The target is a polyhydroxyalkanoic acid system protein from Cellvibrionaceae.

Target sequence: MKEVRVRRQHQLGQQACLEIADKITDGLINRIGGSKSVDGNTIHYKHISGSKGELVATDSALEINVKLGLLVRSLGKTIEQEINEACDKHLG

Starting antibody Fv, numbered sequentially along each chain: VH: EVQLVESGGGLVQPGGSLRLSCAASGYNIRFYIMNWVRQAPGKGLEWVGWILQSLGATTYAADFKRRFTFSLDTSKSTAYLQMNSLRAEDTAVYYCAKFNLQDDDPPSGLDVWGQGTLVTVSS VL: DIQLTQSPSSLSASVGDRVTITCSASQDIGSRLNWYQQKPGKAPKVLIYFASTLESGVPSRFSGSGSGTDFTLTISSLQPEDFATYYCQQLASPYLTFGQGTKVEIK

The two are predicted to dock like this:
Amino acid sequence: MKEVRVRRQHQLGQQACLEIADKITDGLINRIGGSKSVDGNTIHYKHISGSKGELVATDSALEINVKLGLLVRSLGKTIEQEINEACDKHLG
Amino acid sequence: EVQLVESGGGLVQPGGSLRLSCAASGYNIRFYIMNWVRQAPGKGLEWVGWILQSLGATTYAADFKRRFTFSLDTSKSTAYLQMNSLRAEDTAVYYCAKFNLQDDDPPSGLDVWGQGTLVTVSS
Amino acid sequence: DIQLTQSPSSLSASVGDRVTITCSASQDIGSRLNWYQQKPGKAPKVLIYFASTLESGVPSRFSGSGSGTDFTLTISSLQPEDFATYYCQQLASPYLTFGQGTKVEIK
């Protein structure tokens, strides 16, 4: 699995979605490490495994795309499960 | 200050077992790749493998996959290398070494090394 | 596995000499090649990342170049502290490999 893609619909608006995306990213960093940077309504995530992610907050959806690093492509399903659990926790 | 200190080396008989320790300080070993590298007397560097505990991922060089096992105890900030079925050719100084944190894919390089611990396998 | 072959295996040089060490990869590795220095009885020390980027604190007399399969480490003016063994190492696969080493000895 080279990429993990998750899209969750909501009715919260872009700013609230961005705050939730920020909490999701902090939770991910706490569980598996990495770092983030914020660029407008997009949060960029980077991991030491070489994996890179984007969390895009829109008025109606949170869009998450993670490109898996070479070292960890076999873990794609595990990472997808972690992302979905974080979305369930923070988006309901 | 990031530091790595290996211990647990010594003299062991062929067919025996030995567990090496790598005590880490100055960072959280759960989130970073820990490598093991060895060097037989008078020889070059040989990569043994790595562990990334937070993702449950390990990779071993083919020659070691069935005899060597990596683990971590994060509460003690210590990585372990369990060596089984040891042979004379396993005689070497064993290093632990950390990748630096980079944005690249894969990680850039081994920026911190321990001092090494000598394992001697002989009758 | 990606094999790395260094040349020469050893060399003798004088202080002030320009020293060139090569590393050839068995397949294209882009720029994913590092260089290490090791002095006797000591752990290796990284000098160069990603073919050409110097580690912090490494003297500017060290430089690296190359991409693809052919890489070079250059010491522009050899100093007494540079007598050591140098290793290249690739990160283009999850299976790291080192070159066999190049020993730089005093003439």
């Amino acid at each position: 699995m080279k990429e993990v893609r998750v899209r969750r619909q909501h009715q919260l608006g872009q700013q609230a979605c961005l705050e939730i995306a920020d909490k999701i990213t902090d939770g991910l960093i706490n569980r598996i490490g990495g770092s983030k940077s914020v660029d407008g309504n997009t949060i960029h995530y980077k991991h030491i495994s070489g994996s890179k992610g984007e969390l895009v907050a829109t008025d109606s959806a949170l869009e998450i795309n993670v490109k898996l690093g070479l070292l960890v492509r076999s873990l794609g399903k595990t990472i997808e499960q972690e992302i979905n659990e974080a979305c369930d926790k923070h988006l309901g | 200050e990031v530091q790595l200190v290996e211990s647990g080396g010594g003299l062991v008989q062929p067919g025996g077992s030995l567990r090496l320790s790598c005590a880490a300080s100055g960072y959280n070993i759960r989130f970073y790749i820990m490598n093991w590298v060895r060097q037989a007397p008078g020889k070059g560097l040989e990569w043994v493998g790595w562990i990334l505990q937070s993702l449950g991922a390990t990779t071993y060089a083919a020659d070691f996959k069935r005899r060597f096992t990596f683990s971590l105890d994060t509460s003690k900030s210590t990585a372990y290398l369990q060596m089984n079925s040891l042979r004379a050719e396993d005689t070497a100084v064993y290093y632990c070494a950390k990748f630096n944190l980079q944005d690249d894919d894969p990680p850039s390089g081994l920026d911190v090394w321990g001092q090494g611990t000598l394992v001697t396998v002989s009758s | 596995d990606i094999q790395l072959t260094q040349s020469p295996s050893s060399l003798s040089a004088s202080v002030g000499d320009r020293v060139t060490i090569t590393c050839s990869a068995s397949q294209d590795i882009g720029s994913r090649l590092n260089w290490y220095q090791q002095k006797p009885g000591k752990a290796p020390k990284v000098l160069i990342y990603f073919a050409s980027t110097l580690e912090s604190g490494v003297p500017s007399r060290f430089s690296g170049s190359g991409s693809g399969t052919d890489f070079t480490l250059t010491i522009s003016s050899l100093q007494p502290e540079d007598f050591a063994t140098y290793y290249c190492q690739q990160l283009a696969s999850p299976y790291l490999t080192f070159g066999q080493g190049t020993k730089v000895e005093i003439k």

All structures and binding effects described here are computed predictions, not experimental findings.

What's the likely effect of heavy-chain R30→D, F31→Y and L101→I? In the starting design, R30 hydrogen-bonds to the backbone of target R31, F31 rests on target I32 and G33, and L101 meets target I48.

Likely a loss in binding, so the starting design remains the incumbent. The variant cannot be placed reliably on the target, and no single edit can be blamed.

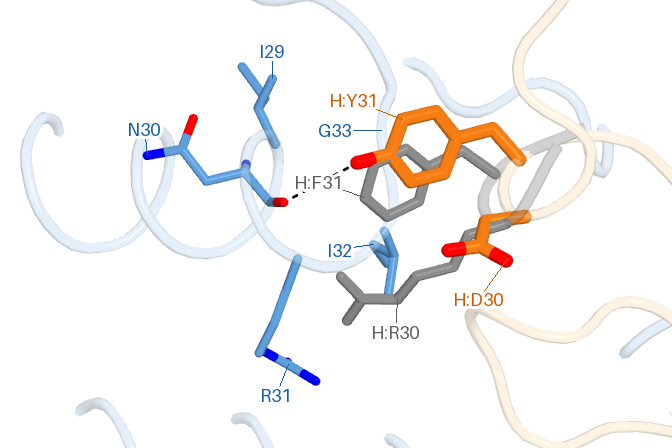
Heavy-chain F31→Y and R30→D beside target I29 to G33, with old side chains gray, new ones orange and target residues blue. These views use one predicted model apiece and draw its polar contacts as dashes; the text counts only contacts that most of the models share.

Is the heavy-chain D104→G variant a weaker or stronger partner for the target? D104, in CDR-H3, only grazes target G50.

Stronger, the prediction says, and it becomes the incumbent. G104 forms a backbone-to-backbone hydrogen bond with target H47, while heavy-chain D103 gains contact with target G34 and H47 and bonds to the backbone of target I48. Shedding a charged side chain may let the loop settle closer.

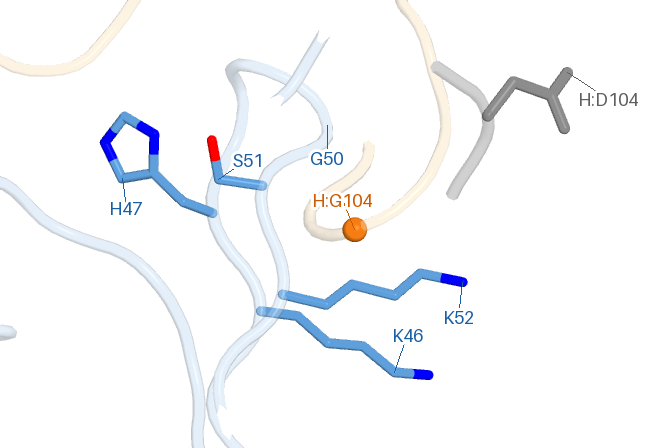
Heavy-chain D104→G near target K46, H47 and G50 to K52, with the old binder overlaid on the new pose.

Do heavy-chain W50→H and P107→L, with light-chain P94→V, improve, impair or maintain binding? The original residues converge on target L71 from CDR-H2, CDR-H3 and CDR-L3.

They likely impair it, and the incumbent stays. No dependable pose emerges, but reshaping several walls of the hydrophobic pocket around that leucine plausibly spoils the fit.

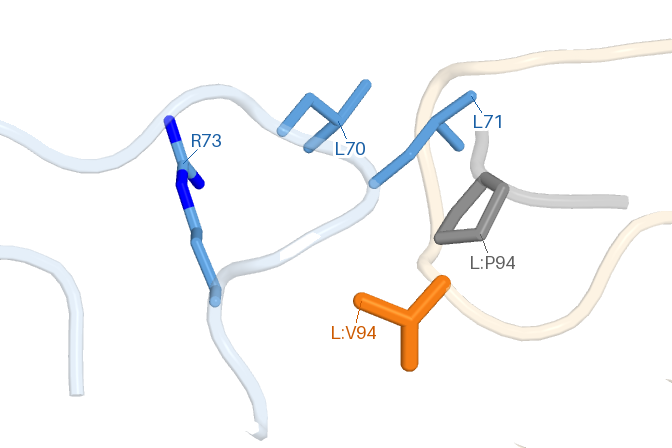
Light-chain P94→V beside target L70, L71 and R73.

What's the likely effect of heavy-chain G104→S? The glycine's backbone is hydrogen-bonded to that of target H47.

Likely no real change, and glycine is kept. Serine makes no lasting contact, and heavy-chain D103 loses its recently gained ones. Those contacts therefore cannot fully explain glycine's advantage over aspartate. Being small and uncharged may matter more here.

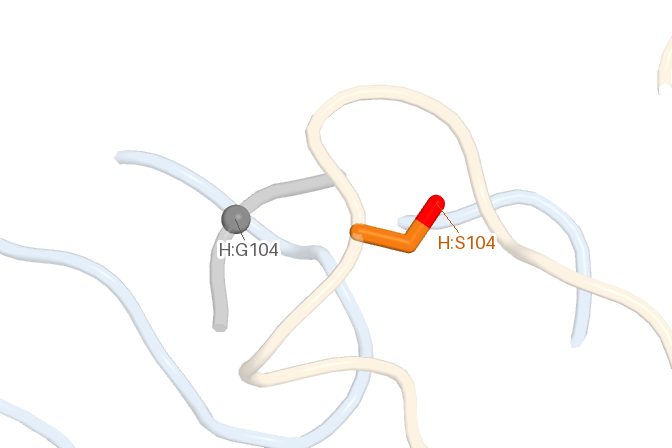
Heavy-chain G104→S, with the old binder overlaid on the new pose and no target residue near enough to draw.

Is a variant with heavy-chain F31→K and G104→Y and light-chain P94→G a weaker or stronger partner? In the incumbent, F31 lies against target R31, I32 and G33, G104 bonds to target H47, and P94 touches target L71.

Weaker, by prediction, so the edits are dropped. K31 merely brushes target I48, Y104 finds no stable contact, and G94 skims target L70 and L71. Lost nonpolar packing and added bulk in CDR-H3 could both contribute.

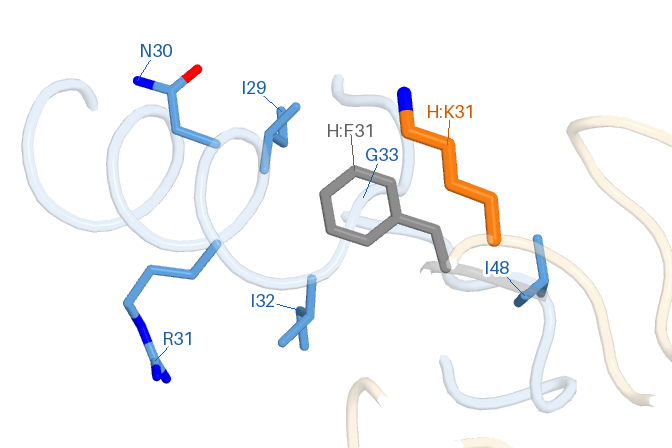
Heavy-chain F31→K with target I29 to G33 and I48.

Do heavy-chain I33→N, F99→L and D103→E improve, impair or maintain binding? I33 lightly touches target L71, and F99 packs against it. D103 contacts target G34, K46 and H47 and bonds to the backbone of target I48.

They likely impair it severely, and the incumbent stands. With no trustworthy pose, the cause is uncertain. The surroundings of target L71 become less hydrophobic, and the longer glutamate may overshoot aspartate's partners.

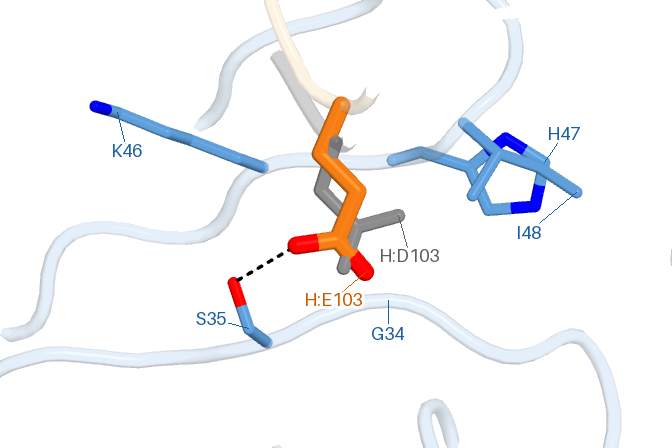
Heavy-chain D103→E among target G34, S35 and K46 to I48.

What's the likely effect of heavy-chain L101→S and Q102→E? Both CDR-H3 residues make only glancing contact with target I48 in the incumbent.

Likely a gain in binding, and both edits carry forward. S101 now sits against target I48, while E102 brushes target H47 and I48. The smaller serine may allow a closer approach, though its share cannot be separated from the glutamate's.

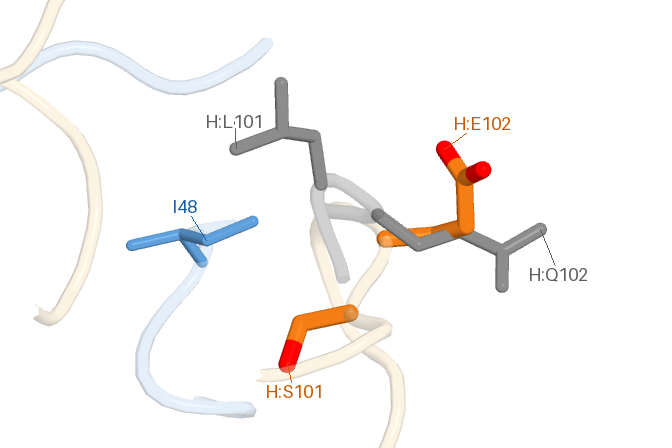
Heavy-chain L101→S and Q102→E beside target I48.

Is the heavy-chain Q53→P, A57→F and D103→N variant a weaker or stronger partner? In CDR-H2, Q53 has no regular contact and A57 grazes target L75. D103 lies against target G34, K46 and H47 and hydrogen-bonds to target S35 and I48.

Much weaker, the prediction suggests, and nothing is kept. P53 stays clear of the target and F57 packs against target L75, but N103 holds only a bond from its backbone to target S35. Asparagine replaces a hydrogen-bond acceptor with a donor, which may undo the aspartate's network. The CDR-H2 edits could also be costly.

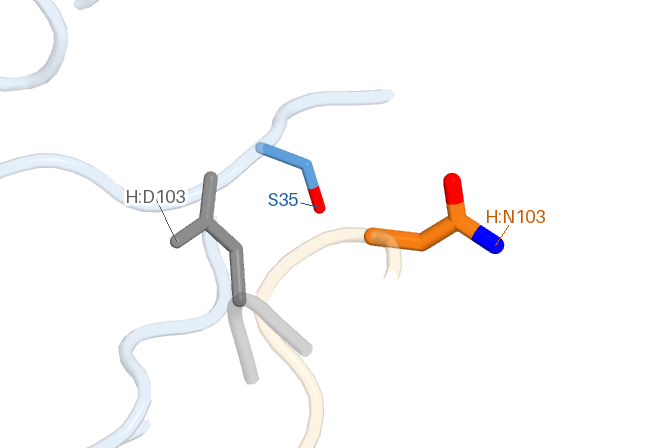
Heavy-chain D103→N near target S35, with the old binder overlaid on the new pose.

Do heavy-chain S54→V and G104→N improve, impair or maintain binding? S54, in CDR-H2, touches target I32 and bonds to its backbone, while G104 pairs with the backbone of target H47.

They likely impair it greatly, leaving the incumbent in place. V54 still touches target I32 but has no hydroxyl for the bond. N104 only skims target H47 and I48, and heavy-chain D103 loses part of its network. Either the missing hydroxyl or a crowded loop could be responsible.

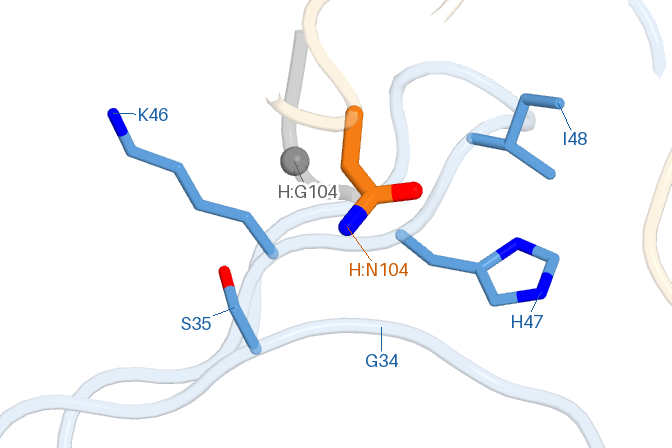
Heavy-chain G104→N near target G34, S35 and K46 to I48, with the old binder overlaid on the new pose.

What's the likely effect of light-chain L96→F? This CDR-L3 leucine has no persistent contact with the target.

Likely a loss in binding, so leucine stays. F96 reaches target L71 and heavy-chain D105 gains a salt bridge with target K46, but heavy-chain D103 loses its hold on target G34 and S35. The larger ring may shift the interface, gaining local packing at a greater cost elsewhere.

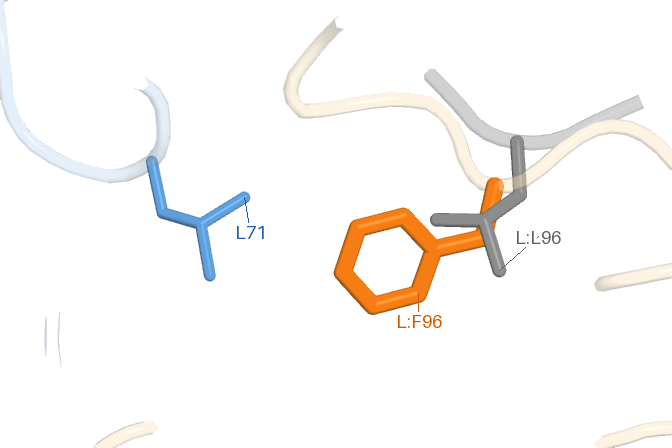
Light-chain L96→F beside target L71.

Is the heavy-chain N100→R, D105→E and P106→E variant a weaker or stronger partner? Of these CDR-H3 residues, D105 just reaches target G50, and the others make no sustained contact.

It is predicted to be stronger and becomes the incumbent. R100 remains unengaged, but E105 forms a backbone-to-backbone bond with target G50. E106 lies along target G69 and L70 and bonds to the latter's backbone. Heavy-chain P107 adds contact with target S49, while heavy-chain D103 gives up its bond to target I48. A closer fit to these target loops may explain the combined gain.

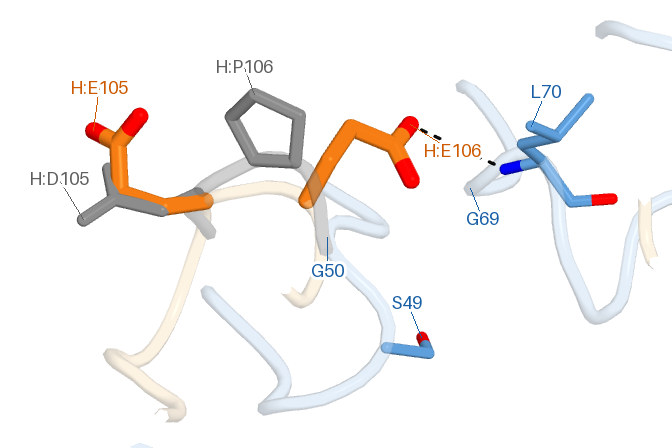
Heavy-chain D105→E and P106→E with target S49, G50, G69 and L70.

Do heavy-chain L110→F and light-chain L96→F improve, impair or maintain binding? Neither leucine, in CDR-H3 or CDR-L3, consistently touches the target.

They likely impair it sharply, and both are discarded. F110 makes no stable contact, F96 again meets target L71, and heavy-chain P107 leaves target S49. These small changes hardly explain so large a loss, though the rings might crowd the antibody's own loops.

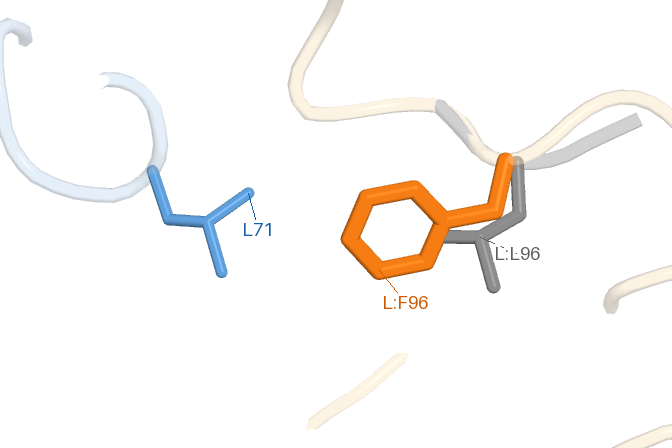
Light-chain L96→F, from the variant that also carries heavy-chain L110→F, near target L71.

What's the likely effect of heavy-chain P107→W? This CDR-H3 proline nestles against target S49 and L71.

Likely a large loss in binding, so proline is retained. W107 finds no steady partner, and heavy-chain D103 loses contact with target G34, S35 and K46. The compact, rigid proline probably both fits the site and shapes the loop in a way tryptophan cannot.

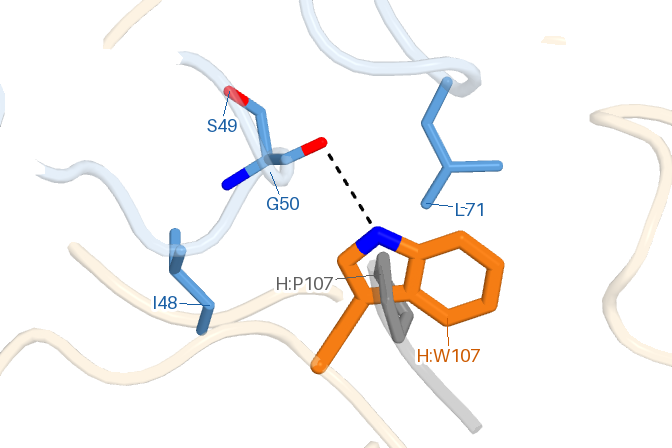
Heavy-chain P107→W with target I48 to G50 and L71.

Is the light-chain L91→T and L96→F variant a weaker or stronger partner? In CDR-L3, L91 brushes target L70 and L71, while L96 has no firm contact.

Weaker, as modelled, and the incumbent holds. T91 grazes only target L70, and F96 presses on target L71. The result fits the cost of F96 alone, so threonine's effect is unresolved.

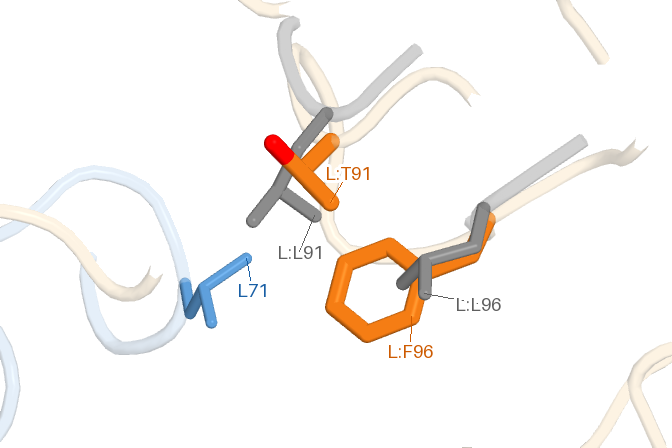
Light-chain L91→T and L96→F beside target L71.

Do light-chain R32→Y and L96→F improve, impair or maintain binding? R32, in CDR-L1, lightly touches target L70, and L96 does not engage the target.

They likely impair it, and neither is adopted. Y32 packs against target L70 and F96 against target L71, but heavy-chain F99 loses its own contact with that leucine. The ring of F96 may displace useful packing, which could mask any benefit from tyrosine.

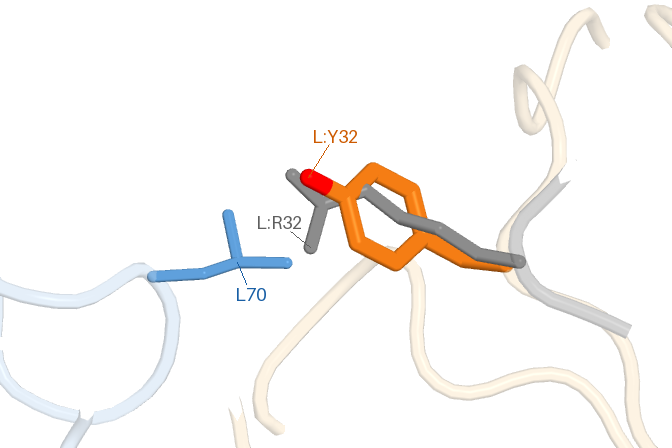
Light-chain R32→Y beside target L70.

What's the likely effect of heavy-chain Y32→F and E106→Y? Y32, in CDR-H1, rests on target I48. E106 contacts target G69 and L70, bonding to the latter's backbone.

Likely a steep loss in binding, and the incumbent is unchanged. F32 has no lasting contact, Y106 only brushes target I48 and G50, and heavy-chain D103 loses several partners. Removing the glutamate's anchor may unseat CDR-H3, although neither edit is tested alone.

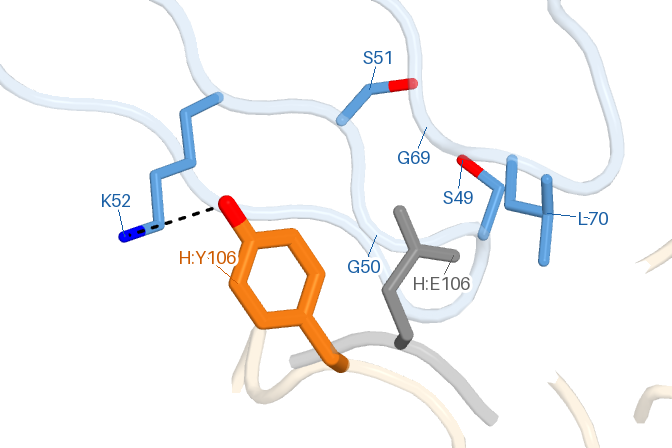
Heavy-chain E106→Y with target S49 to K52, G69 and L70.

Is the variant with heavy-chain Y32→M and light-chain S93→T a weaker or stronger partner? Y32 leans on target I48, while S93, in CDR-L3, skims target L70 and L71.

Apparently neither, going by the prediction, so the incumbent stays. M32 touches target I48 lightly, and T93 keeps serine's faint contacts. Heavy-chain I33 gains packing on target L71, and heavy-chain D103 regains its bond to target I48, perhaps offsetting the lost ring.

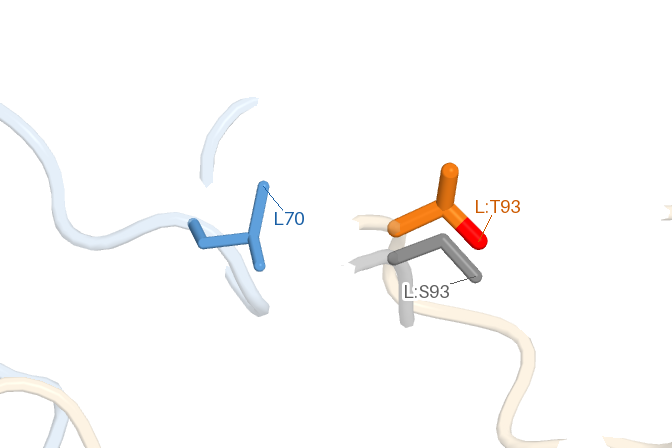
Light-chain S93→T beside target L70.

The best design overall carries heavy-chain N100→R, L101→S, Q102→E, D104→G, D105→E and P106→E, all in CDR-H3. It is predicted to bind far better than the starting design, with a confidently modelled interface.

Final sequence: VH: EVQLVESGGGLVQPGGSLRLSCAASGYNIRFYIMNWVRQAPGKGLEWVGWILQSLGATTYAADFKRRFTFSLDTSKSTAYLQMNSLRAEDTAVYYCAKFRSEDGEEPSGLDVWGQGTLVTVSS VL: DIQLTQSPSSLSASVGDRVTITCSASQDIGSRLNWYQQKPGKAPKVLIYFASTLESGVPSRFSGSGSGTDFTLTISSLQPEDFATYYCQQLASPYLTFGQGTKVEIK

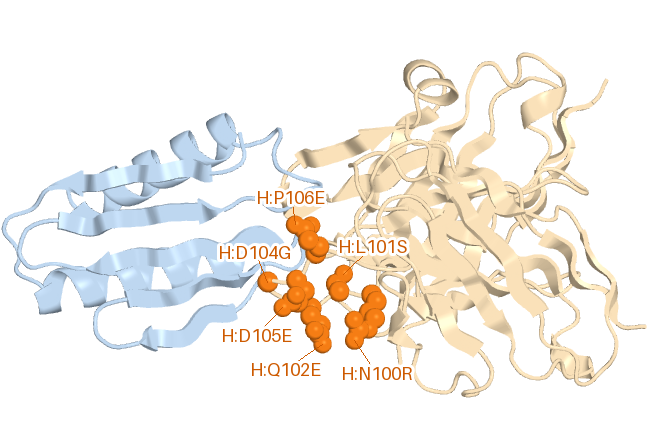
The final complex, with the target pale blue, the binder pale orange and side chains that differ from the start as orange spheres.

The predictions favor a CDR-H3 that follows the target's backbone closely. On the heavy chain, that means aspartate at 103 to engage target G34, S35 and K46, and a small, uncharged residue at 104, where glycine and serine fare alike. Heavy-chain E105 and E106 bond to the backbone at target G50 and L70, and heavy-chain S101 meets target I48, although these three were favored only within combined edits.

They also favor keeping the hydrophobic pocket around target L71, formed by heavy-chain W50, F99 and P107 and light-chain P94. Target I32 is covered by heavy-chain F31, S54 and L55, a pair of nonpolar side chains and a small polar one, while heavy-chain R30 bonds to the backbone of target R31. Heavy-chain M32 and light-chain T93 are tolerated together.

The clearest things to avoid are tryptophan at heavy-chain 107 and phenylalanine at light-chain 96, each predicted to weaken binding on its own. Combined edits also argue, less directly, against replacing heavy-chain D103 or E106 or putting asparagine or tyrosine at heavy-chain 104. Around target L71, the predictions favor the existing fit over added aromatic bulk.